# Substitutions in a nanobody against V-type ATP synthase subunit F

The target was V-type ATP synthase subunit F from Mycoplasmatota.

Target sequence: MNNKMDIVAIGTNDTVLLFSAVGCVPIIKESLAEVEKTIFQLAKKSKIIFIDEELYEKIPETIETYQSSLFPMIIPVPMKEDGIGVGLKKVQKNVEKAIGINIF

Starting nanobody, numbered sequentially along the chain: DVQLVESGGGLVQPGGSLRLSCAASGDTSSILVMGWYRQAPGKQRELVATITRSGGTYYADSVKGRFTISRDNAKNTVYLQMNSLRPEDTAVYYCNAFRVDEDYESYHYWGQGTLVTVSS

Predicted complex (target, then binder):
Amino acid sequence: MNNKMDIVAIGTNDTVLLFSAVGCVPIIKESLAEVEKTIFQLAKKSKIIFIDEELYEKIPETIETYQSSLFPMIIPVPMKEDGIGVGLKKVQKNVEKAIGINIF
Amino acid sequence: DVQLVESGGGLVQPGGSLRLSCAASGDTSSILVMGWYRQAPGKQRELVATITRSGGTYYADSVKGRFTISRDNAKNTVYLQMNSLRPEDTAVYYCNAFRVDEDYESYHYWGQGTLVTVSS
Repeated sequence: MNNKMDIVAIGTNDTVLLFSAVGCVPIIKESLAEVEKTIFQLAKKSKIIFIDEELYEKIPETIETYQSSLFPMIIPVPMKEDGIGVGLKKVQKNVEKAIGINIF
Repeated sequence: DVQLVESGGGLVQPGGSLRLSCAASGDTSSILVMGWYRQAPGKQRELVATITRSGGTYYADSVKGRFTISRDNAKNTVYLQMNSLRPEDTAVYYCNAFRVDEDYESYHYWGQGTLVTVSS
């Protein structure tokens, strides 16, 4: 887990860093073009990409590209300050399901 | 390489307070997140609180309103102020530091832990 990019979280600012506490490699990208490039690069090595739900809504063509693929699974999560606790719990549940253990 | 040293644990009565400290040394300029986890006997380690390099915080529901995480960037030190302590807060408390390198490899560093016992 700590040596692979199997599970990543993409957001636009430092709030995404909190997802390190629930087993993600956090990635900050500030433009849609950079987000899409990052997803393309990650498709080769990531199994799960959690992404800020606001970004998710802005890149529907990119999401569609990967809908039929086994990997990566691209999962929207809330990352705004008032929703970050919900986002963290959603990620923790999905990560524990995917690897079958609490990673802490 | 990062080393973490916790301090401030001890025995305290219910309703009391303790302040934990975690001093980071080594390659500290790349640390993105620091936090506190705890492990009670026979239980899994659980997240208590985290703080990002920009000051964003998150708290577990069981401690929200009672515990406060803070940091002193000049000293590379994070603190956990624990108020209104309860017997269920008894655990070994571990400091964690998180960084990512240029190739997006992630690293979690752990201290050796400091014991907090809440008992009359």

All structures and effects on binding described here were computed predictions, not measurements.

## 1. L32F and E105R

Benchmarked against the parent, the L32F/E105R mutant ranked far lower for predicted binding. Leu32 in CDR1 had packed against the target's Leu17, while Glu105 in CDR3 had grazed its Lys4. Phenylalanine may have been too bulky, or arginine repelled by the lysine, but no reliable pose emerged to distinguish these possibilities.

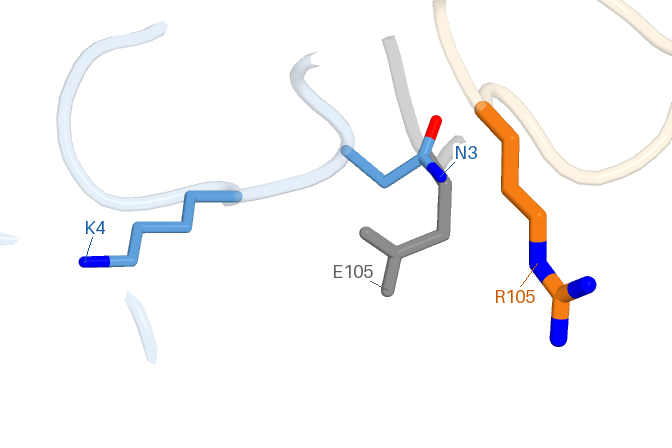
E105R is shown near Asn3 and Lys4, with the old side chain in gray, the new one in orange and target residues in blue. Only one of the repeated predictions is pictured each time, with dashes for its possible hydrogen bonds; the description keeps to bonds found in a majority of the models.

## 2. S54G and S106M

S54G with S106M likely made the nanobody a much looser binder. Ser54 in CDR2 had hydrogen-bonded to the target's Asp14, using a hydroxyl that glycine lacks. Ser106 in CDR3 had only brushed the target's Val25. The mutant could not be placed confidently, leaving the cause uncertain.

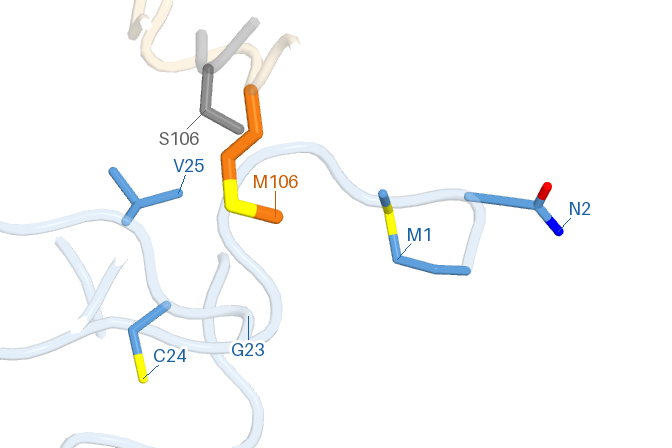
S106M is shown with the target's Met1, Asn2, Gly23, Cys24 and Val25.

## 3. L32D

L32D raised the predicted affinity, and this mutant became the parent. Aspartate lay against the target's Leu17 as leucine had, and the binder's Tyr58 lost contact with the target's Leu18. These contacts did not explain the gain.

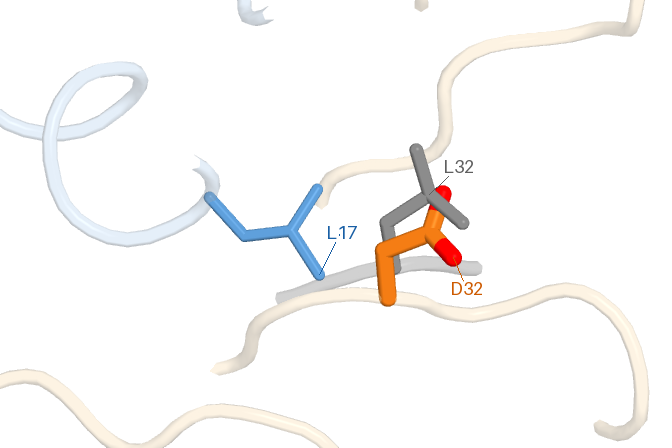
L32D is shown beside the target's Leu17.

## 4. T50M, S54H and G56N

With T50M, S54H and G56N, the modelled binder held the target more firmly, and all three were carried forward. In the parent, these CDR2 positions had made only glancing contacts. Met50 now packed against the target's Leu18 and Ala21, a nonpolar patch suited to its long, flexible side chain, although the binder's Leu47 lost contact with Ala21.

His54 and Asn56 both hydrogen-bonded to the target's Asp14, with His54 also using its backbone and Asn56 resting against the target's Thr15. The binder's Thr52 gained a bond to Asp14, and its Tyr104 reached the target's Val25. Better packing and more donors around the carboxylate plausibly helped, but no substitution could be credited alone.

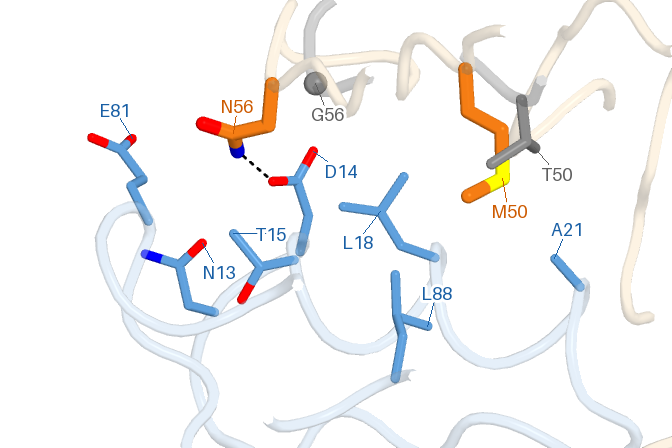
T50M and G56N are shown with target residues including Asp14, Thr15, Leu18 and Ala21.

## 5. V33L and H54S

With V33L and H54S, predicted binding came out about equal to that of the parent, which was retained. Leu33 in CDR1 kept valine's contact with the target's Leu17 and added Leu18. Ser54 preserved the hydrogen bonds to the target's Asp14 but lost histidine's packing. Either both changes mattered little or their effects cancelled.

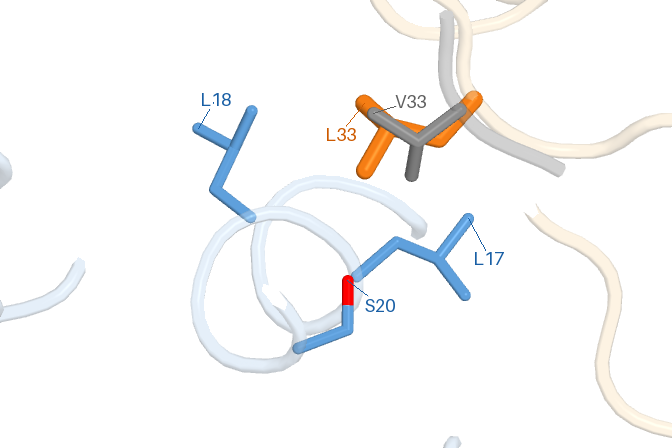
V33L is shown with the target's Leu17, Leu18 and Ser20.

## 6. F98N and V100I

The F98N/V100I mutant ranked far below the parent for predicted binding. Phe98 in CDR3 had packed against the target's Ser20 and Pro26, whereas asparagine offered only a hydrogen bond to Ser20. Ile100 packed on Pro26, which valine had scarcely reached, and the binder's Asn56 gained a bond to the target's Asn13. These additions apparently could not replace the aromatic ring, although isoleucine may also have carried a cost.

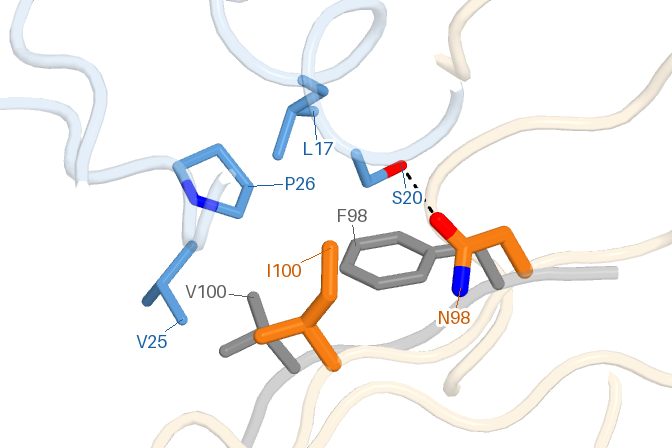
F98N and V100I are shown with the target's Leu17, Ser20, Val25 and Pro26.

## 7. M50H, D103E and S106L

M50H, D103E and S106L together likely loosened binding greatly. Histidine put a polar ring where Met50 had covered the target's Leu18 and Ala21. In CDR3, the backbone of Asp103 had bonded to the target's Lys4, and Ser106 had grazed its Val25. Without a dependable pose, the loss could not be assigned.

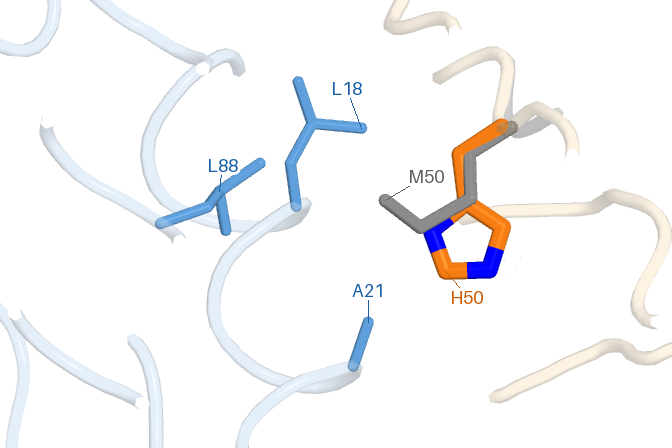
M50H is shown with the target's Leu18, Ala21 and Leu88.

## 8. D32N and Y104F

Predicted affinity fell sharply with D32N and Y104F. Asn32 still touched the target's Leu17 but lacked aspartate's charge. Phe104 in CDR3 kept tyrosine's contacts with the target's Met5 and Ile27 but lost Val25, while the binder's His108 regained a bond to the backbone of the target's Ser20. Such modest contact changes did not account for so large a fall.

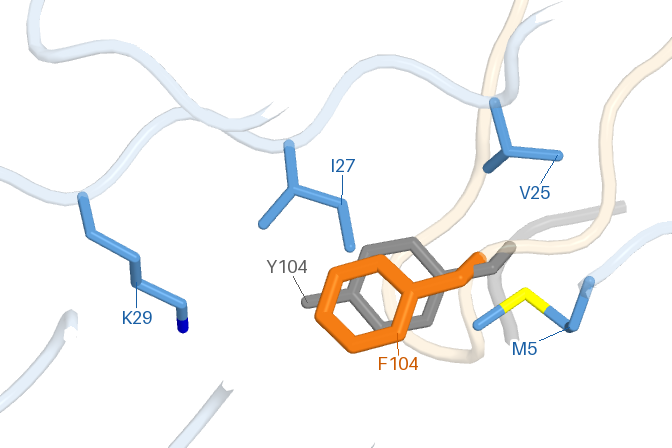
Y104F is shown with the target's Met5, Val25, Ile27 and Lys29.

## 9. Y104E

With Y104E, the modelled binder held the target less firmly. Tyrosine had spanned the target's Met5, Val25 and Ile27, but glutamate reached only Met5. The binder also lost the Glu105 salt bridge to the target's Lys4 and the His54 backbone bond to its Asp14, while gaining contacts through Leu47, Val100 and His108. A charged side chain was probably a poor match for this nonpolar surface.

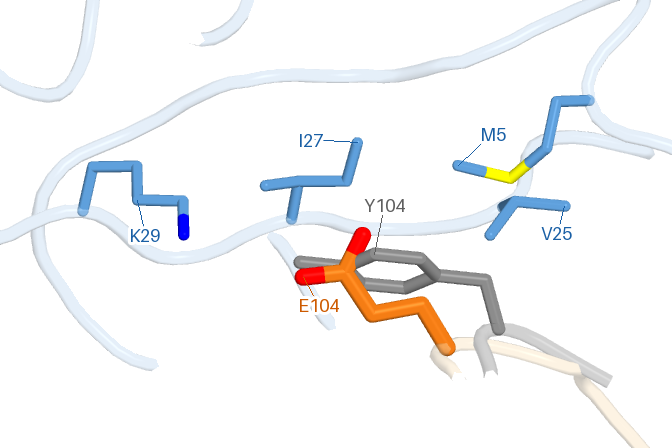
Y104E is shown with the target's Met5, Val25, Ile27 and Lys29.

## 10. F98L

With F98L, predicted binding came out much weaker than for the parent. Leucine only skimmed the target's Leu17 and Ser20 and lost Pro26. New contacts from the binder's Val100 to Pro26 and from its Asn56 to the target's Thr15 did not compensate. Since both asparagine and leucine fared badly, this site seemed to need the broad face of a ring, beyond hydrophobicity alone.

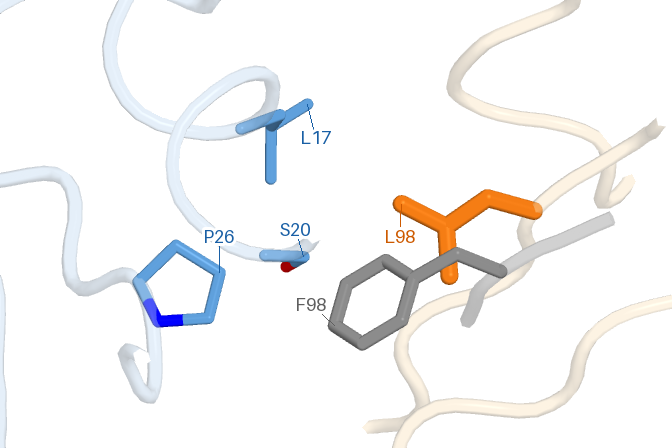
F98L is shown with the target's Leu17, Ser20 and Pro26.

## 11. T28I and I51V

The T28I/I51V mutant ranked above the parent for predicted binding and replaced it. Neither position 28 in CDR1 nor position 51 in CDR2 touched the target consistently, before or after. An indirect effect on loop shape was possible, but the contacts offered no explanation.

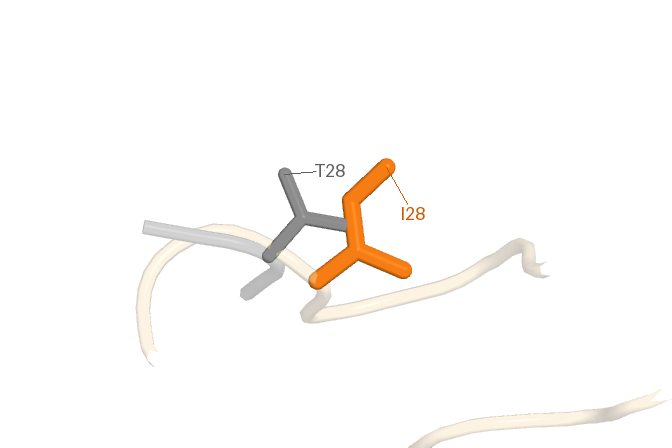
T28I is shown, with no target residue close enough to be drawn.

## 12. N56S and E105D

N56S with E105D likely made a tighter binder, and both were kept. Ser56 maintained the hydrogen bond to the target's Asp14 while giving up Thr15. Asp105 maintained the salt bridge to the target's Lys4 without glutamate's packing. The binder's Thr52 gained contact with the target's Leu17, and His54 lost its backbone bond to Asp14. Shorter side chains may have made the same polar interactions with less loss of flexibility, though neither was tested separately.

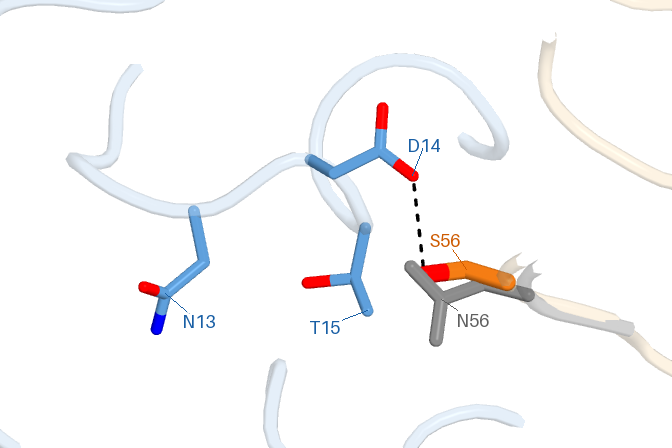
N56S is shown with the target's Asn13, Asp14 and Thr15.

## 13. M50T and T52W

M50T and T52W lowered the predicted affinity steeply, and no credible pose was found. Thr52 in CDR2 had hydrogen-bonded to the target's Asp14 while packing against Asp14, Leu17 and Leu18. Tryptophan was probably too large for that niche, and reverting Met50 may also have uncovered the target's Leu18 and Ala21.

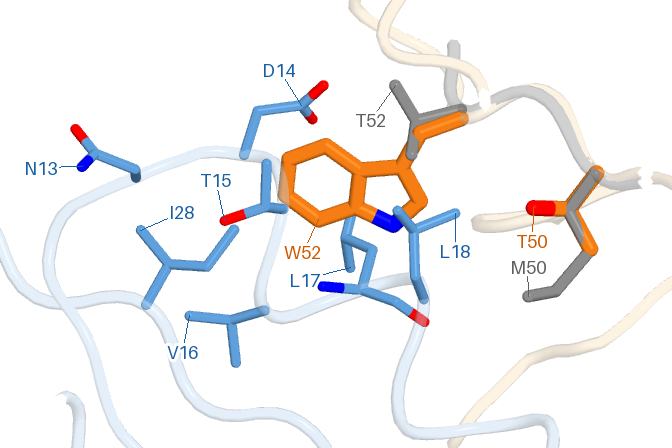
T52W and M50T are laid onto the parent's pose, with target residues including Asp14, Leu17 and Leu18.

## 14. V100W, Y104E and H108S

With V100W, Y104E and H108S, the binder was expected to hold the target far less firmly, and its placement was uncertain. Y104E had already been unfavorable alone. The other CDR3 changes added bulk where Val100 had grazed the target's Val25 and Pro26, and removed the His108 ring from its Ser20. Either could have deepened the loss.

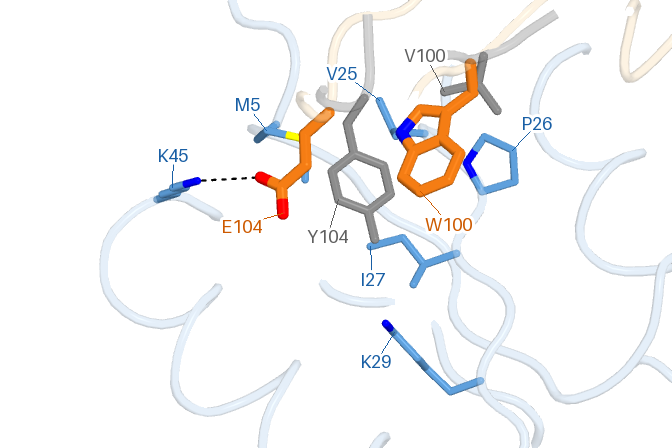
Y104E and V100W are shown with target residues including Met5, Val25, Pro26 and Ile27.

## 15. T52L and V100F

With T52L and V100F, computed binding came out far weaker, with no trustworthy pose. Leucine might have suited the target's Leu17 and Leu18, but it could not reproduce threonine's side-chain bond to Asp14. Phe100 may also have crowded the target's Val25 and Pro26.

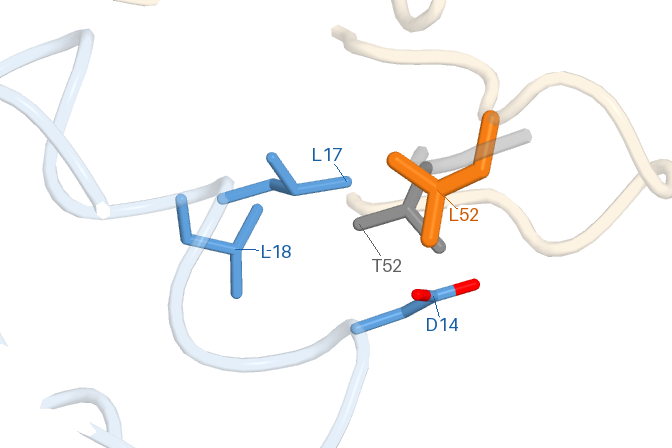
T52L is shown with the target's Asp14, Leu17 and Leu18.

## 16. T52K

The T52K mutant ranked far lower for predicted binding and could not be positioned reliably. Lysine could in principle have paired with the target's Asp14, yet this substitution alone was enough to cause the loss. Threonine's compact combination of hydroxyl and methyl groups probably fitted between the acid and the two leucines better than a long, charged chain.

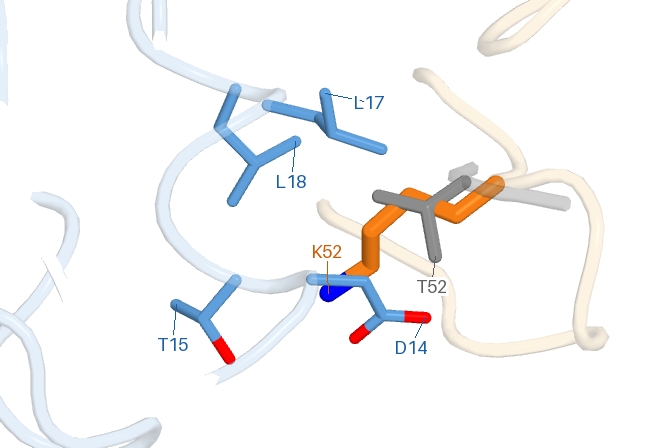
T52K is shown with the target's Asp14, Thr15, Leu17 and Leu18.

## 17. T52R and T57L

T52R with T57L likely made a much looser binder, again without a convincing pose. Thr57 in CDR2 had only brushed the target's Leu18, and its replacement was not tested alone. The result was consistent with position 52 having little room for larger side chains, even one complementary in charge to the target's Asp14.

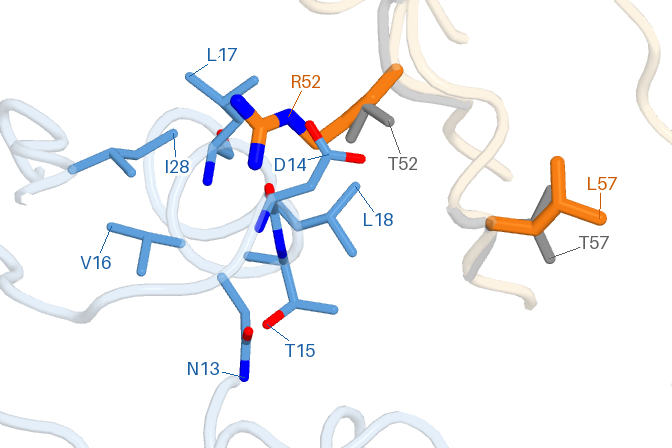
T52R and T57L are laid onto the parent's pose, with target residues including Asp14, Leu17 and Leu18.

## 18. D32N, S56G and V100I

Predicted affinity dropped markedly with D32N, S56G and V100I. Gly56 lost serine's bond to the target's Asp14, and the binder's Thr52 lost contact with the target's Leu17. Asn32 stayed against Leu17, and Ile100 packed on the target's Pro26. The missing bond was a plausible cause, but D32N and V100I had each appeared in another poorly ranked mutant.

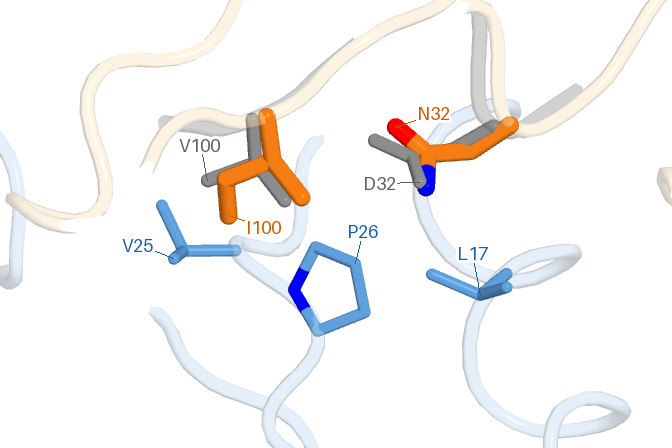
V100I and D32N are shown with the target's Leu17, Val25 and Pro26.

## The best design and the target's preferences

Mutant 12 was the best design, ranking far above the start for predicted binding, with a confidently modelled interface. It carried T28I, L32D, T50M, I51V, S54H, G56S and E105D.

Final sequence: DVQLVESGGGLVQPGGSLRLSCAASGDISSIDVMGWYRQAPGKQRELVAMVTRHGSTYYADSVKGRFTISRDNAKNTVYLQMNSLRPEDTAVYYCNAFRVDEDYDSYHYWGQGTLVTVSS

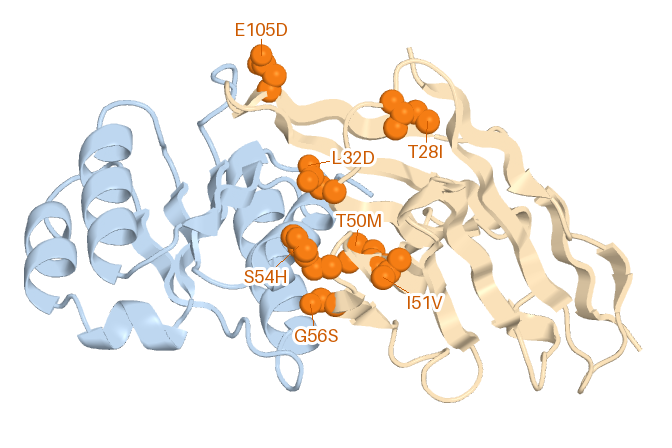
The final complex is shown with the target in pale blue, the binder in pale orange and the side chains that differ from the start as orange spheres.

Along the target's helix containing Asp14, Leu17, Leu18 and Ala21, the predictions favored compact hydrogen-bond donors beside nonpolar packing. Thr52 and Ser56 bonded to the acid, while Met50 covered Leu18 and Ala21. Position 54 accepted histidine or, alongside V33L, serine. Aspartate was preferred to leucine at position 32, for reasons the contacts left unclear.

In CDR3, the predictions favored Phe98 against the target's Ser20 and Pro26, Tyr104 across its Met5, Val25 and Ile27, and an acid at position 105 facing its Lys4. Framework contacts with the target's Lys89, Asn102 and Phe104, and those of Tyr58 with its Gly85 and Leu88, completed the interface but were not probed by substitution.

The clearest changes to avoid were larger side chains at binder position 52, loss of the ring at 98 and glutamate at 104. Enlarging Val100 or Ser106, and replacing Asp32 with asparagine, were also disfavored, though only in combination with other substitutions.